Q: The target is a GNAT family acetyltransferase from Jeotgalibacillus.

Target sequence: MKIKMDRITLRPFEKEDFEEYKKQISSRKPAKHQYDEGFVDLRGFTADQFEEKIIRFNKWAEDDHIYVFAVVRNEDQAILGHVDMLILQRDETQWASGGYALHNQFWGQGYGVESLKGLIRMAFEKLNLHRLEAQINLDNTVSVKTAEKAGMTYECTRKKFIHENGEWTDHLIYVIYAD

Starting minibinder sequence: MGVKEEFEEMEKFVLDLVEKYENSDETYEELRKRAEREGRKFTDNPIVLVHIFSIFSFIKSTKTVEERLEKVRRLVENLVEAYGDGGLNGRKRQ

Predicted complex (target, then binder):
């Protein structure tokens, strides 16, 4: 399952991605804001542990529950981060929530918008979904702009929606529908 | 309640509801509507509520009770792995 965009390709992670995955996570700068993971120390993280992660990703996709895709830059095969979807409901709604996380050394280059556009194509062309939503913290203005540039529109605000850092936080709901 | 506990409580709720379905005259659609109504009394978390409904999409097939319970257990396992400690939940969406 693969979607090729102008500068990036979305595809499942493969066990051969181990060295590139470690390299890019180890190259992160300190967290730039509260919605950025930042530097993670992967000393002691092994190829076997990475393979176990991929086995879990494959199991979740086989169950049609959760899909995780590497964001691969076409030019040099760098892994910029990942996109993901959580299948919320099939049947009458064909509905998922989705998002992305890019390593902060790759920010400010339009890869967020391209990744989200690629995820939308994955949802509608490959997974036959009808509705994809993004759940965005109220103060995450960069993510709001990314969603808008990808063609998503504001639907509503879910009050006290997600438990984060000891409190229930409000989220903006941005949506896009298959044609 | 944390994310893991909410999904574990969802498992208990759905397993109980499936058992009651087997002992009632309700259609799948009636059961789905009741599950939504009762789920809202149980939790305010819309992700948990929506997953209750997606489970009923799998359950409305002609699968046995045991096969349906297995699907619920697999869903809860996958969600806890993804959104509990050390999964996707430890890596924030941007």
């Amino acid at each position: 399952m693969k979607i090729k965009m102008d500068r990036i390709t979305l595809r499942p992670f493969e066990k051969e991605d181990f060295e590139e995955y470690k390299k890019q996570i180890s190259s992160r700068k300190p967290a730039k804001h509260q919605y950025d993971e930042g530097f993670v120390d992967l000393r002691g993280f092994t190829a076997d542990q990475f393979e176990e992660k991929i086995i879990r990703f494959n199991k979740w996709a086989e169950d049609d529950h959760i899909y995780v895709f590497a964001v691969v830059r076409n030019e040099d095969q760098a892994i910029l981060g990942h996109v993901d979807m959580l299948i919320l409901q099939r049947d009458e709604t064909q509905w998922a929530s989705g998002g992305y996380a890019l390593h902060n050394q790759f920010w400010g280059q339009g890869y967020g918008v391209e990744s989200l556009k690629g995820l939308i194509r994955m949802a509608f062309e490959k997974l036959n979904l009808h509705r994809l939503e993004a759940q965005i913290n109220l103060d995450n203005t960069v993510s709001v702009k990314t969603a808008e540039k990808a063609g998503m529109t504001y639907e509503c605000t879910r009050k006290k929606f997600i438990h984060e850092n000891g409190e229930w936080t409000d989220h903006l709901i941005y949506v896009i529908y298959a044609d | 309640m944390g994310v893991k506990e909410e999904f574990e409580e969802m498992e208990k709720f759905v397993l109980d509801l499936v058992e009651k379905y087997e002992n009632s005259d309700e259609t799948y659609e009636e059961l789905r509507k009741r599950a939504e109504r009762e789920g809202r009394k149980f939790t305010d978390n819309p992700i948990v509520l929506v997953h209750i409904f997606s489970i009923f999409s799998f359950i409305k097939s002609t699968k046995t009770v045991e096969e349906r319970l297995e699907k619920v257990r697999r869903l809860v396992e996958n969600l806890v792995e993804a959104y509990g400690d050390g999964g996707l939940n430890g890596r924030k969406r941007q």

A: All the structures and binding effects here come from computation, not from measurement.

Q: What does Tyr28→Phe/Gly87→Ile do to the binder?

A: The pair is predicted to be very helpful, and it becomes the best design so far. The starting design has no reliable placement on the target. Now the binder's loop residue Ile87 nestles against target Phe57, Trp60, Val68 and His82, with a backbone hydrogen bond to His82. This largely nonpolar patch plausibly suits a branched hydrocarbon side chain. Binder Phe28, in helix 2, makes no lasting contact.

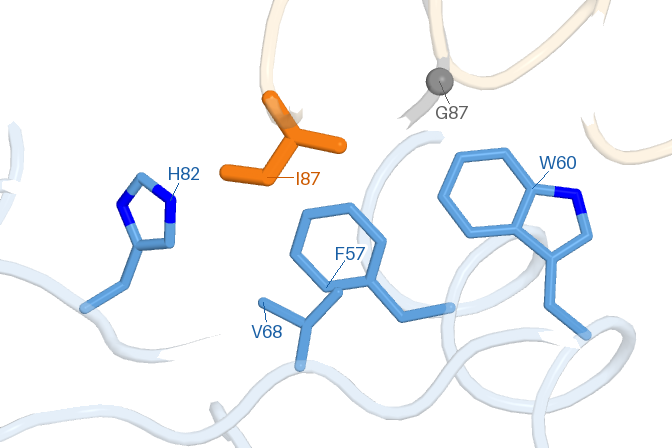
Gly87→Ile beside target Phe57, Trp60, Val68 and His82, with the old binder overlaid on the new pose, the old residue gray, the new orange and the target's blue. Each close-up shows one of several predicted models, with close polar atoms joined by dashes; the text follows the consensus of the predictions, so the two can differ.

Q: What about His51→Asn in helix 3?

A: It is predicted to be helpful and is carried forward. His51 hydrogen-bonds to the backbone of target Leu88, whereas Asn51 has no steady partner. The binder shifts, bringing its Ile47, Ser54 and Phe58 against target Ile162, Leu88 and Asp64 respectively. The benefit may come from this new seating.

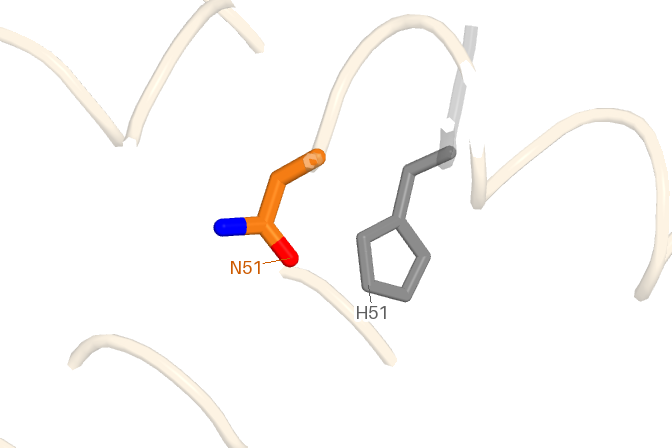
His51→Asn, with the old binder overlaid on the new pose.

Q: And Asn78→Ser in helix 4?

A: This mutation is predicted to be very harmful, so Asn78 stays. Both side chains touch target Trp60 and His65, but serine hydrogen-bonds to His65 instead of target Asp63. Binder Ser54 and Phe58 also lose packing. Asparagine's longer reach may hold the helices in a better position.

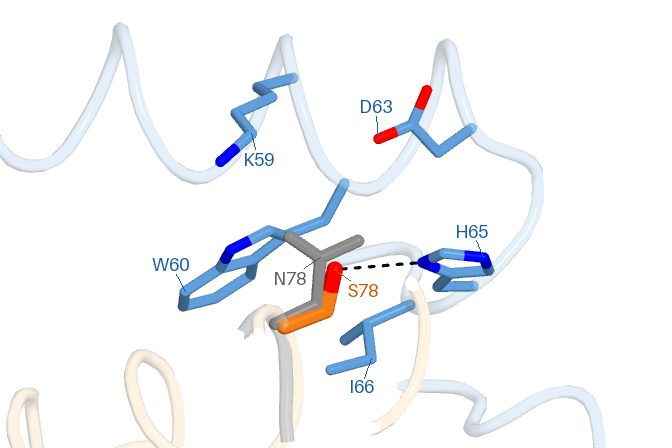
Asn78→Ser near target Trp60, Asp63 and His65.

Q: How does Arg32→Lys in helix 2 fare?

A: It is predicted to be very harmful and is dropped. Neither residue holds a steady contact in this comparison, and the charge is unchanged. Binder Phe58 loses target Asp64, but the contacts do not explain so large an effect.

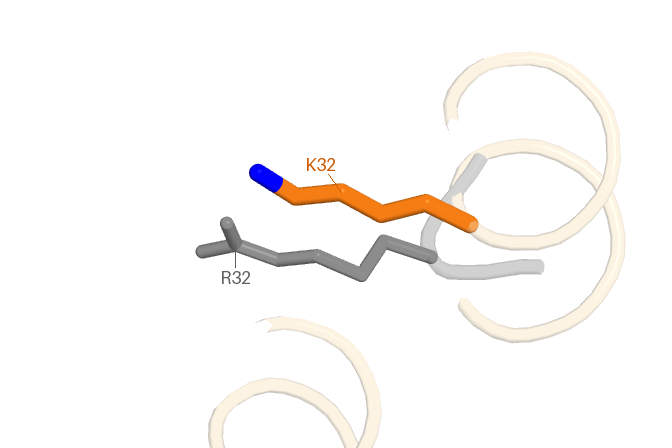
Arg32→Lys, with the old binder overlaid on the new pose.

Q: What happens with Lys60→Arg in helix 3?

A: The swap is predicted to be very harmful, and lysine remains. Lys60 forms a salt bridge with target Glu92, which arginine only grazes. Binder Ile47 and Phe58 lose packing too. Side-chain shape seems to matter here as well as charge.

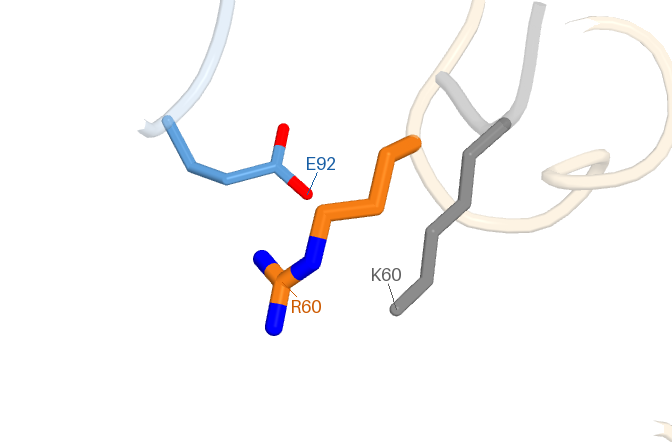
Lys60→Arg near target Glu92, with the old binder overlaid on the new pose.

Q: And Val3→Leu in helix 1?

A: Predicted to be helpful, it joins the best design so far. Neither residue engages the target, so any effect is presumably indirect. Binder Asn78 gains a hydrogen bond to target His65, binder Gln94 trades target Tyr100 for Val142, and binder Asp85 loses its salt bridge to target Lys53.

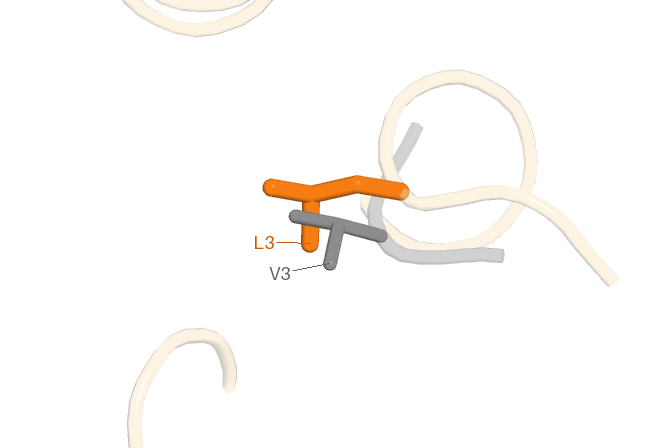
Val3→Leu in close-up.

Q: What does Ile87→Gly do?

A: This reversal is predicted to be very harmful, so isoleucine stays. Glycine gives up the packing against target Phe57, Trp60, Val68, His82 and Asp84, and new contacts from binder Arg93 and Gln94 do not compensate. Because binder Phe28 is still present, this mutant isolates the predicted value of Ile87, which probably lies in covering that nonpolar patch.

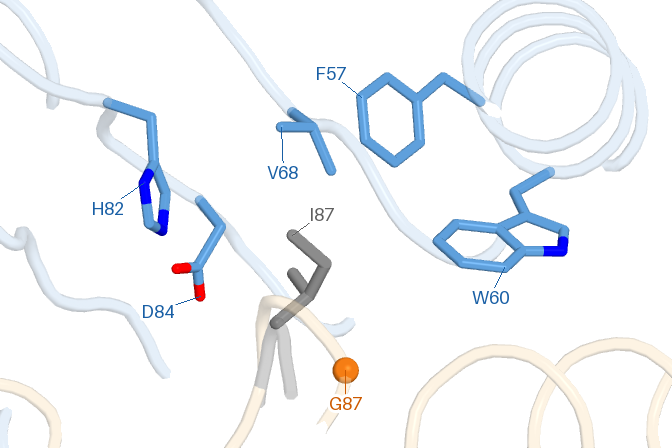
Ile87→Gly beside target Phe57, Trp60, Val68, His82 and Asp84.

Q: How about Asn51→Ile?

A: It is predicted to be very harmful and is set aside. Asn51 now just brushes target Leu86, and isoleucine finds no regular partner. Binder Asn45, Ile47 and Ser54 lose their packing on target Trp168, Ile162 and Leu88. Since asparagine outperforms both histidine and isoleucine, a small polar residue may let this region settle best.

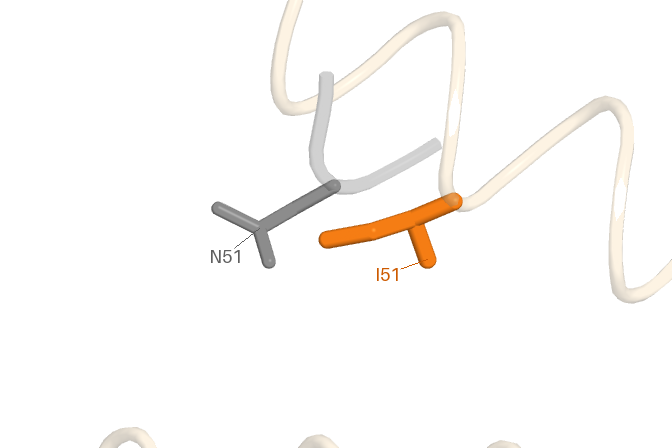
Asn51→Ile, with the old binder overlaid on the new pose.

Q: What comes of Arg32→Asp?

A: The mutation is predicted to be very harmful, and Arg32 is retained. In the best design so far, Arg32 forms a salt bridge with target Asp91. Aspartate loses it, and binder Asn45 and Ile47 lose packing. Charge reversal may contribute, but lysine also fares badly, which suggests that arginine's reach or shape matters.

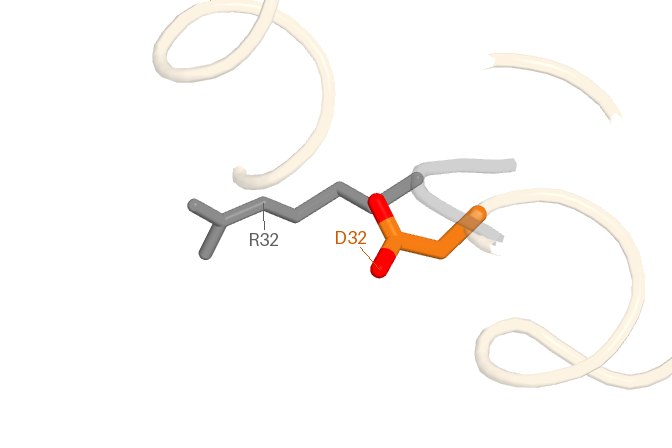
Arg32→Asp, with the old binder overlaid on the new pose.

Q: And Ser54→Glu in helix 3?

A: That is predicted to be very harmful and is not kept. Serine rests against target Leu88 and hydrogen-bonds to its backbone. Glutamate instead puts a negative charge near target Asp91. Repulsion and extra bulk probably drive the nearby rearrangement, in which binder Ile47 leaves target Ile162 for Leu86 and Leu88.

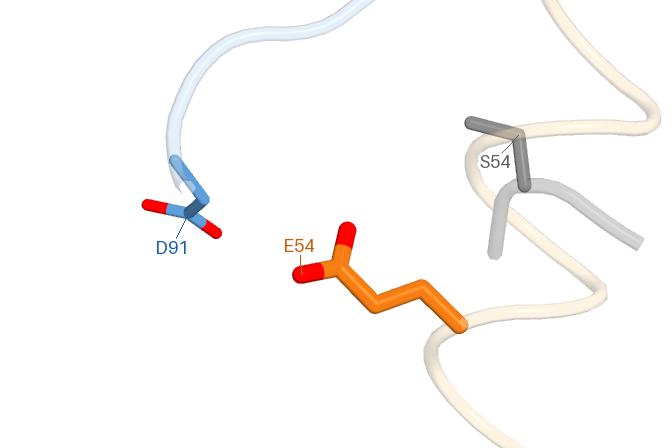
Ser54→Glu near target Asp91, with the old binder overlaid on the new pose.

Q: What about Asn45→Glu, in the loop before helix 3?

A: Glutamate is predicted to be very harmful here, so Asn45 stays. Asparagine lies against target Trp168, while glutamate makes no stable contact, and binder Ser54 loses its hold on target Leu88. A longer, charged side chain may sit poorly beside the tryptophan ring.

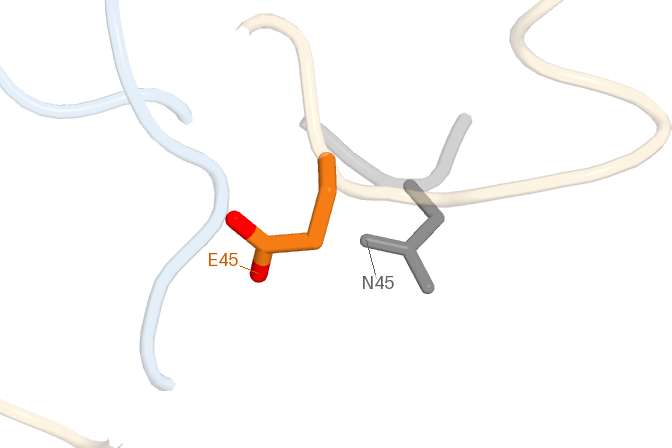
Asn45→Glu, with the old binder overlaid on the new pose.

Q: How does Arg91→Phe/Gln94→Asn, in the binder's tail, compare?

A: It is predicted to be harmless but no real gain, and is not carried forward. Arg91 forms a salt bridge with target Asp84, hydrogen-bonds to target Ser97 and lies along Gly98 and Gly99. Phenylalanine instead meets a more nonpolar surface that includes target Tyr100, Leu116, Ala134 and Ile136. Gln94 touches target Trp107 and Val142, whereas Asn94 keeps Val142 and hydrogen-bonds to target Tyr100 and Ser143. The gains and losses appear to balance.

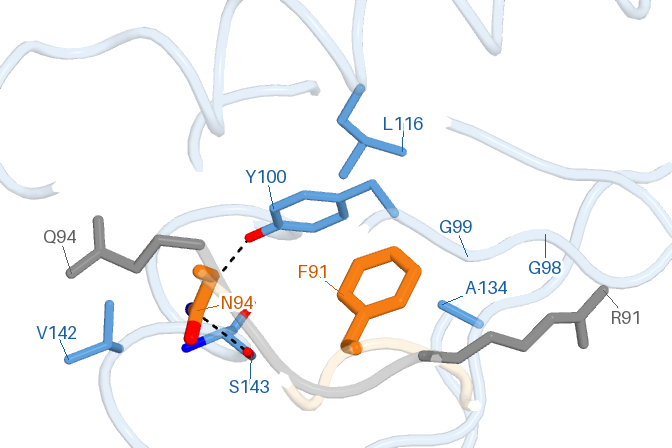
Arg91→Phe/Gln94→Asn among target Tyr100, Leu116, Ala134, Val142 and Ser143.

Q: And Arg74→Tyr/Ala82→Ile in helix 4?

A: Together they are predicted to be very harmful, and both are dropped. Arg74 lies against target Lys59 and forms a salt bridge with target Asp63, while binder Ala82 sits on target Trp60. The mutant cannot be placed with confidence, so its contacts are unknown. Losing the charge pair or crowding the tryptophan could be responsible.

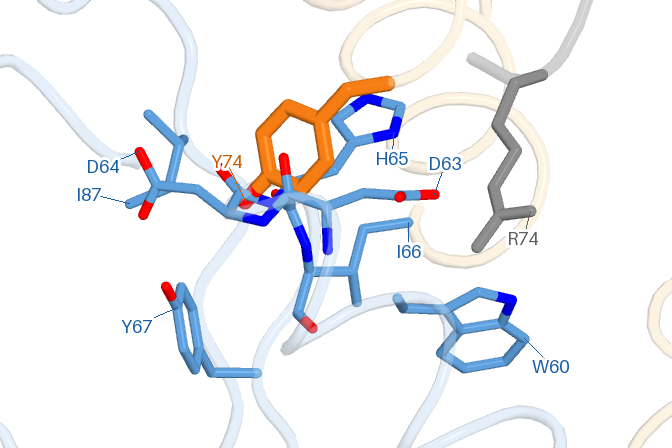
Arg74→Tyr near target Trp60, Asp63 and His65, with the mutant overlaid on the earlier design's pose.

Q: What does Leu79→Phe/Gln94→Arg do?

A: This mutant is predicted to be harmful and is left behind. In helix 4, Phe79 keeps leucine's contact with target His65 and adds target Leu86. Binder Arg94 keeps target Val142 but exchanges Trp107 for Tyr100, and binder Arg91 loses packing against target Asp84. The disturbed tail may be the cost, though neither mutation can be blamed alone.

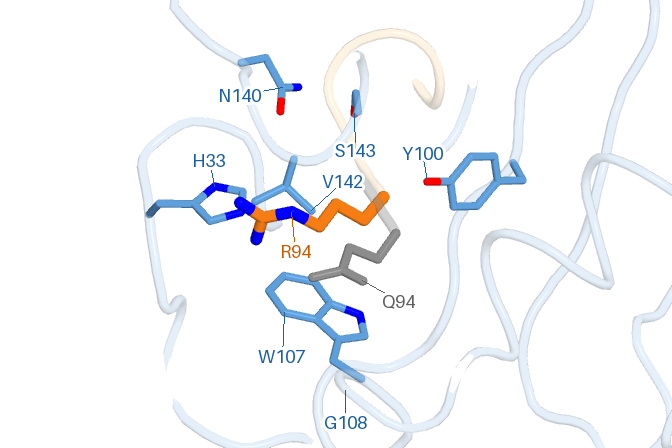
Gln94→Arg near target Tyr100, Trp107 and Val142.

Q: How about Arg91→Val?

A: It is predicted to be harmless, essentially neutral, so the best design so far is unchanged. Valine replaces arginine's polar bonds to target Asp84 and Ser97 with packing on target Tyr100 and Ala134, while binder Ile87 loses target Val68. As with phenylalanine, nonpolar contact seems able to stand in for the salt bridge.

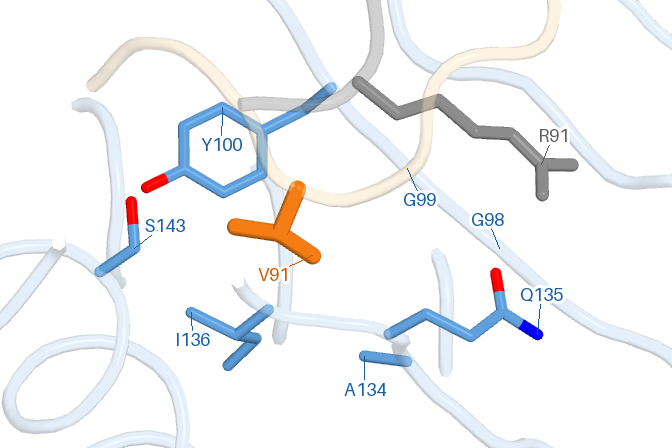
Arg91→Val near target Gly99, Tyr100, Ala134 and Ile136.

Q: And Asn45→Tyr/Arg91→Ser?

A: The combination is predicted to be very harmful and is discarded. Tyr45 loses asparagine's contact with target Trp168. Ser91 gives up arginine's network and only skims target Gln34, Tyr35 and Glu164. The binder shifts, and its Ile47 leaves target Ile162. Either mutation could contribute, since position 45 is sensitive by itself and serine offers neither charge nor much nonpolar surface.

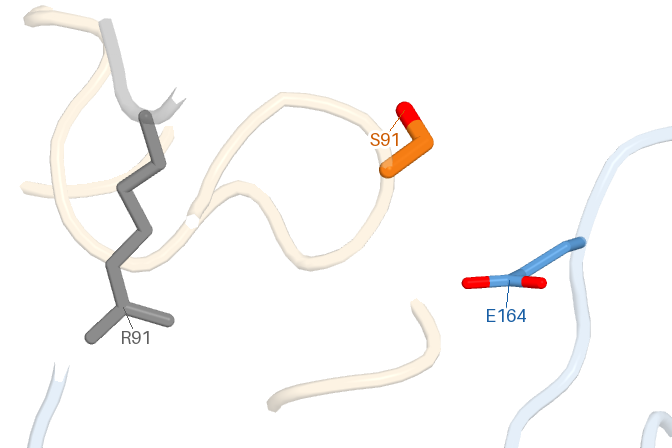
Arg91→Ser near target Glu164, with the old binder overlaid on the new pose.

Q: What happens with Phe58→Lys/Asn78→Ser?

A: It is predicted to be very harmful, so neither mutation is kept. Phe58 lies against target Asp64, His65 and Ile87. Lysine loses Asp64, though it hydrogen-bonds to the backbone of target Ile87. Binder Ser78 retains only target Trp60, without asparagine's hydrogen bonds to target Asp63 and His65. Asn78→Ser alone is already very harmful in the predictions, so lysine's share is unclear.

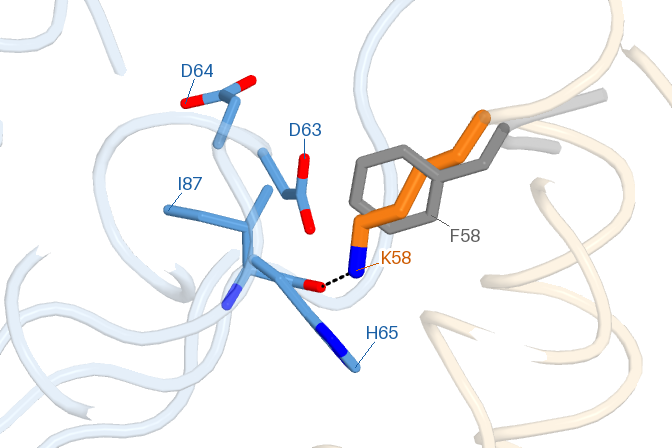
Phe58→Lys near target Asp63, Asp64, His65 and Ile87.

Q: Which design is best overall?

A: The one carrying Val3→Leu/Tyr28→Phe/His51→Asn/Gly87→Ile. It is predicted to be far better than the start, with a confidently modelled interface.

Its sequence: MGLKEEFEEMEKFVLDLVEKYENSDETFEELRKRAEREGRKFTDNPIVLVNIFSIFSFIKSTKTVEERLEKVRRLVENLVEAYGDGILNGRKRQ

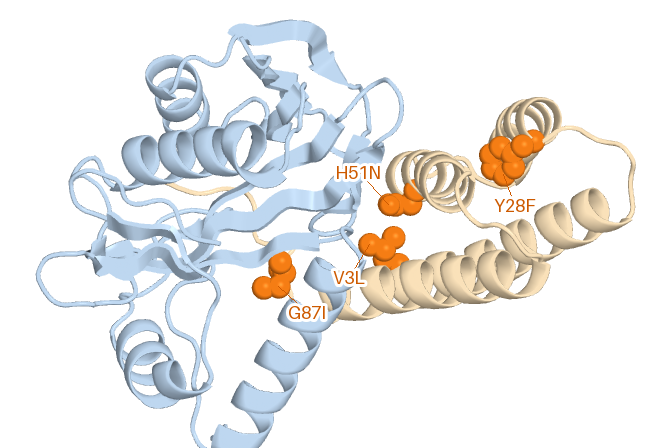
The whole final complex, with the target pale blue, the binder pale orange and the side chains that differ from the start as orange spheres.

Q: What does this target want from a binder?

A: The predictions most clearly favor a hydrophobic side chain such as isoleucine at binder position 87, covering target Phe57, Trp60, Val68 and His82. In helix 4 they favor Asn78, hydrogen-bonded to target Asp63 and His65. Around it, binder Arg74, Glu77, Glu81 and Asp85 pair with opposite charges on target Asp63, Lys59 and Arg56, and binder Ala82 fits against target Trp60, though none of these is varied alone.

Elsewhere on the binder, they favor small polar residues at 45, 51 and 54, with Arg32 and Lys60 as partners for the target's acidic Asp91 and Glu92. Binder Ile47 and Phe58 supply packing that poorer mutants often lose. Position 91 is more tolerant, accepting arginine or a nonpolar residue.

They disfavor glycine at 87, serine at 78, isoleucine at 51 and acidic residues at 32, 45 or 54. Even exchanging arginine and lysine at 32 or 60 is predicted to be very harmful.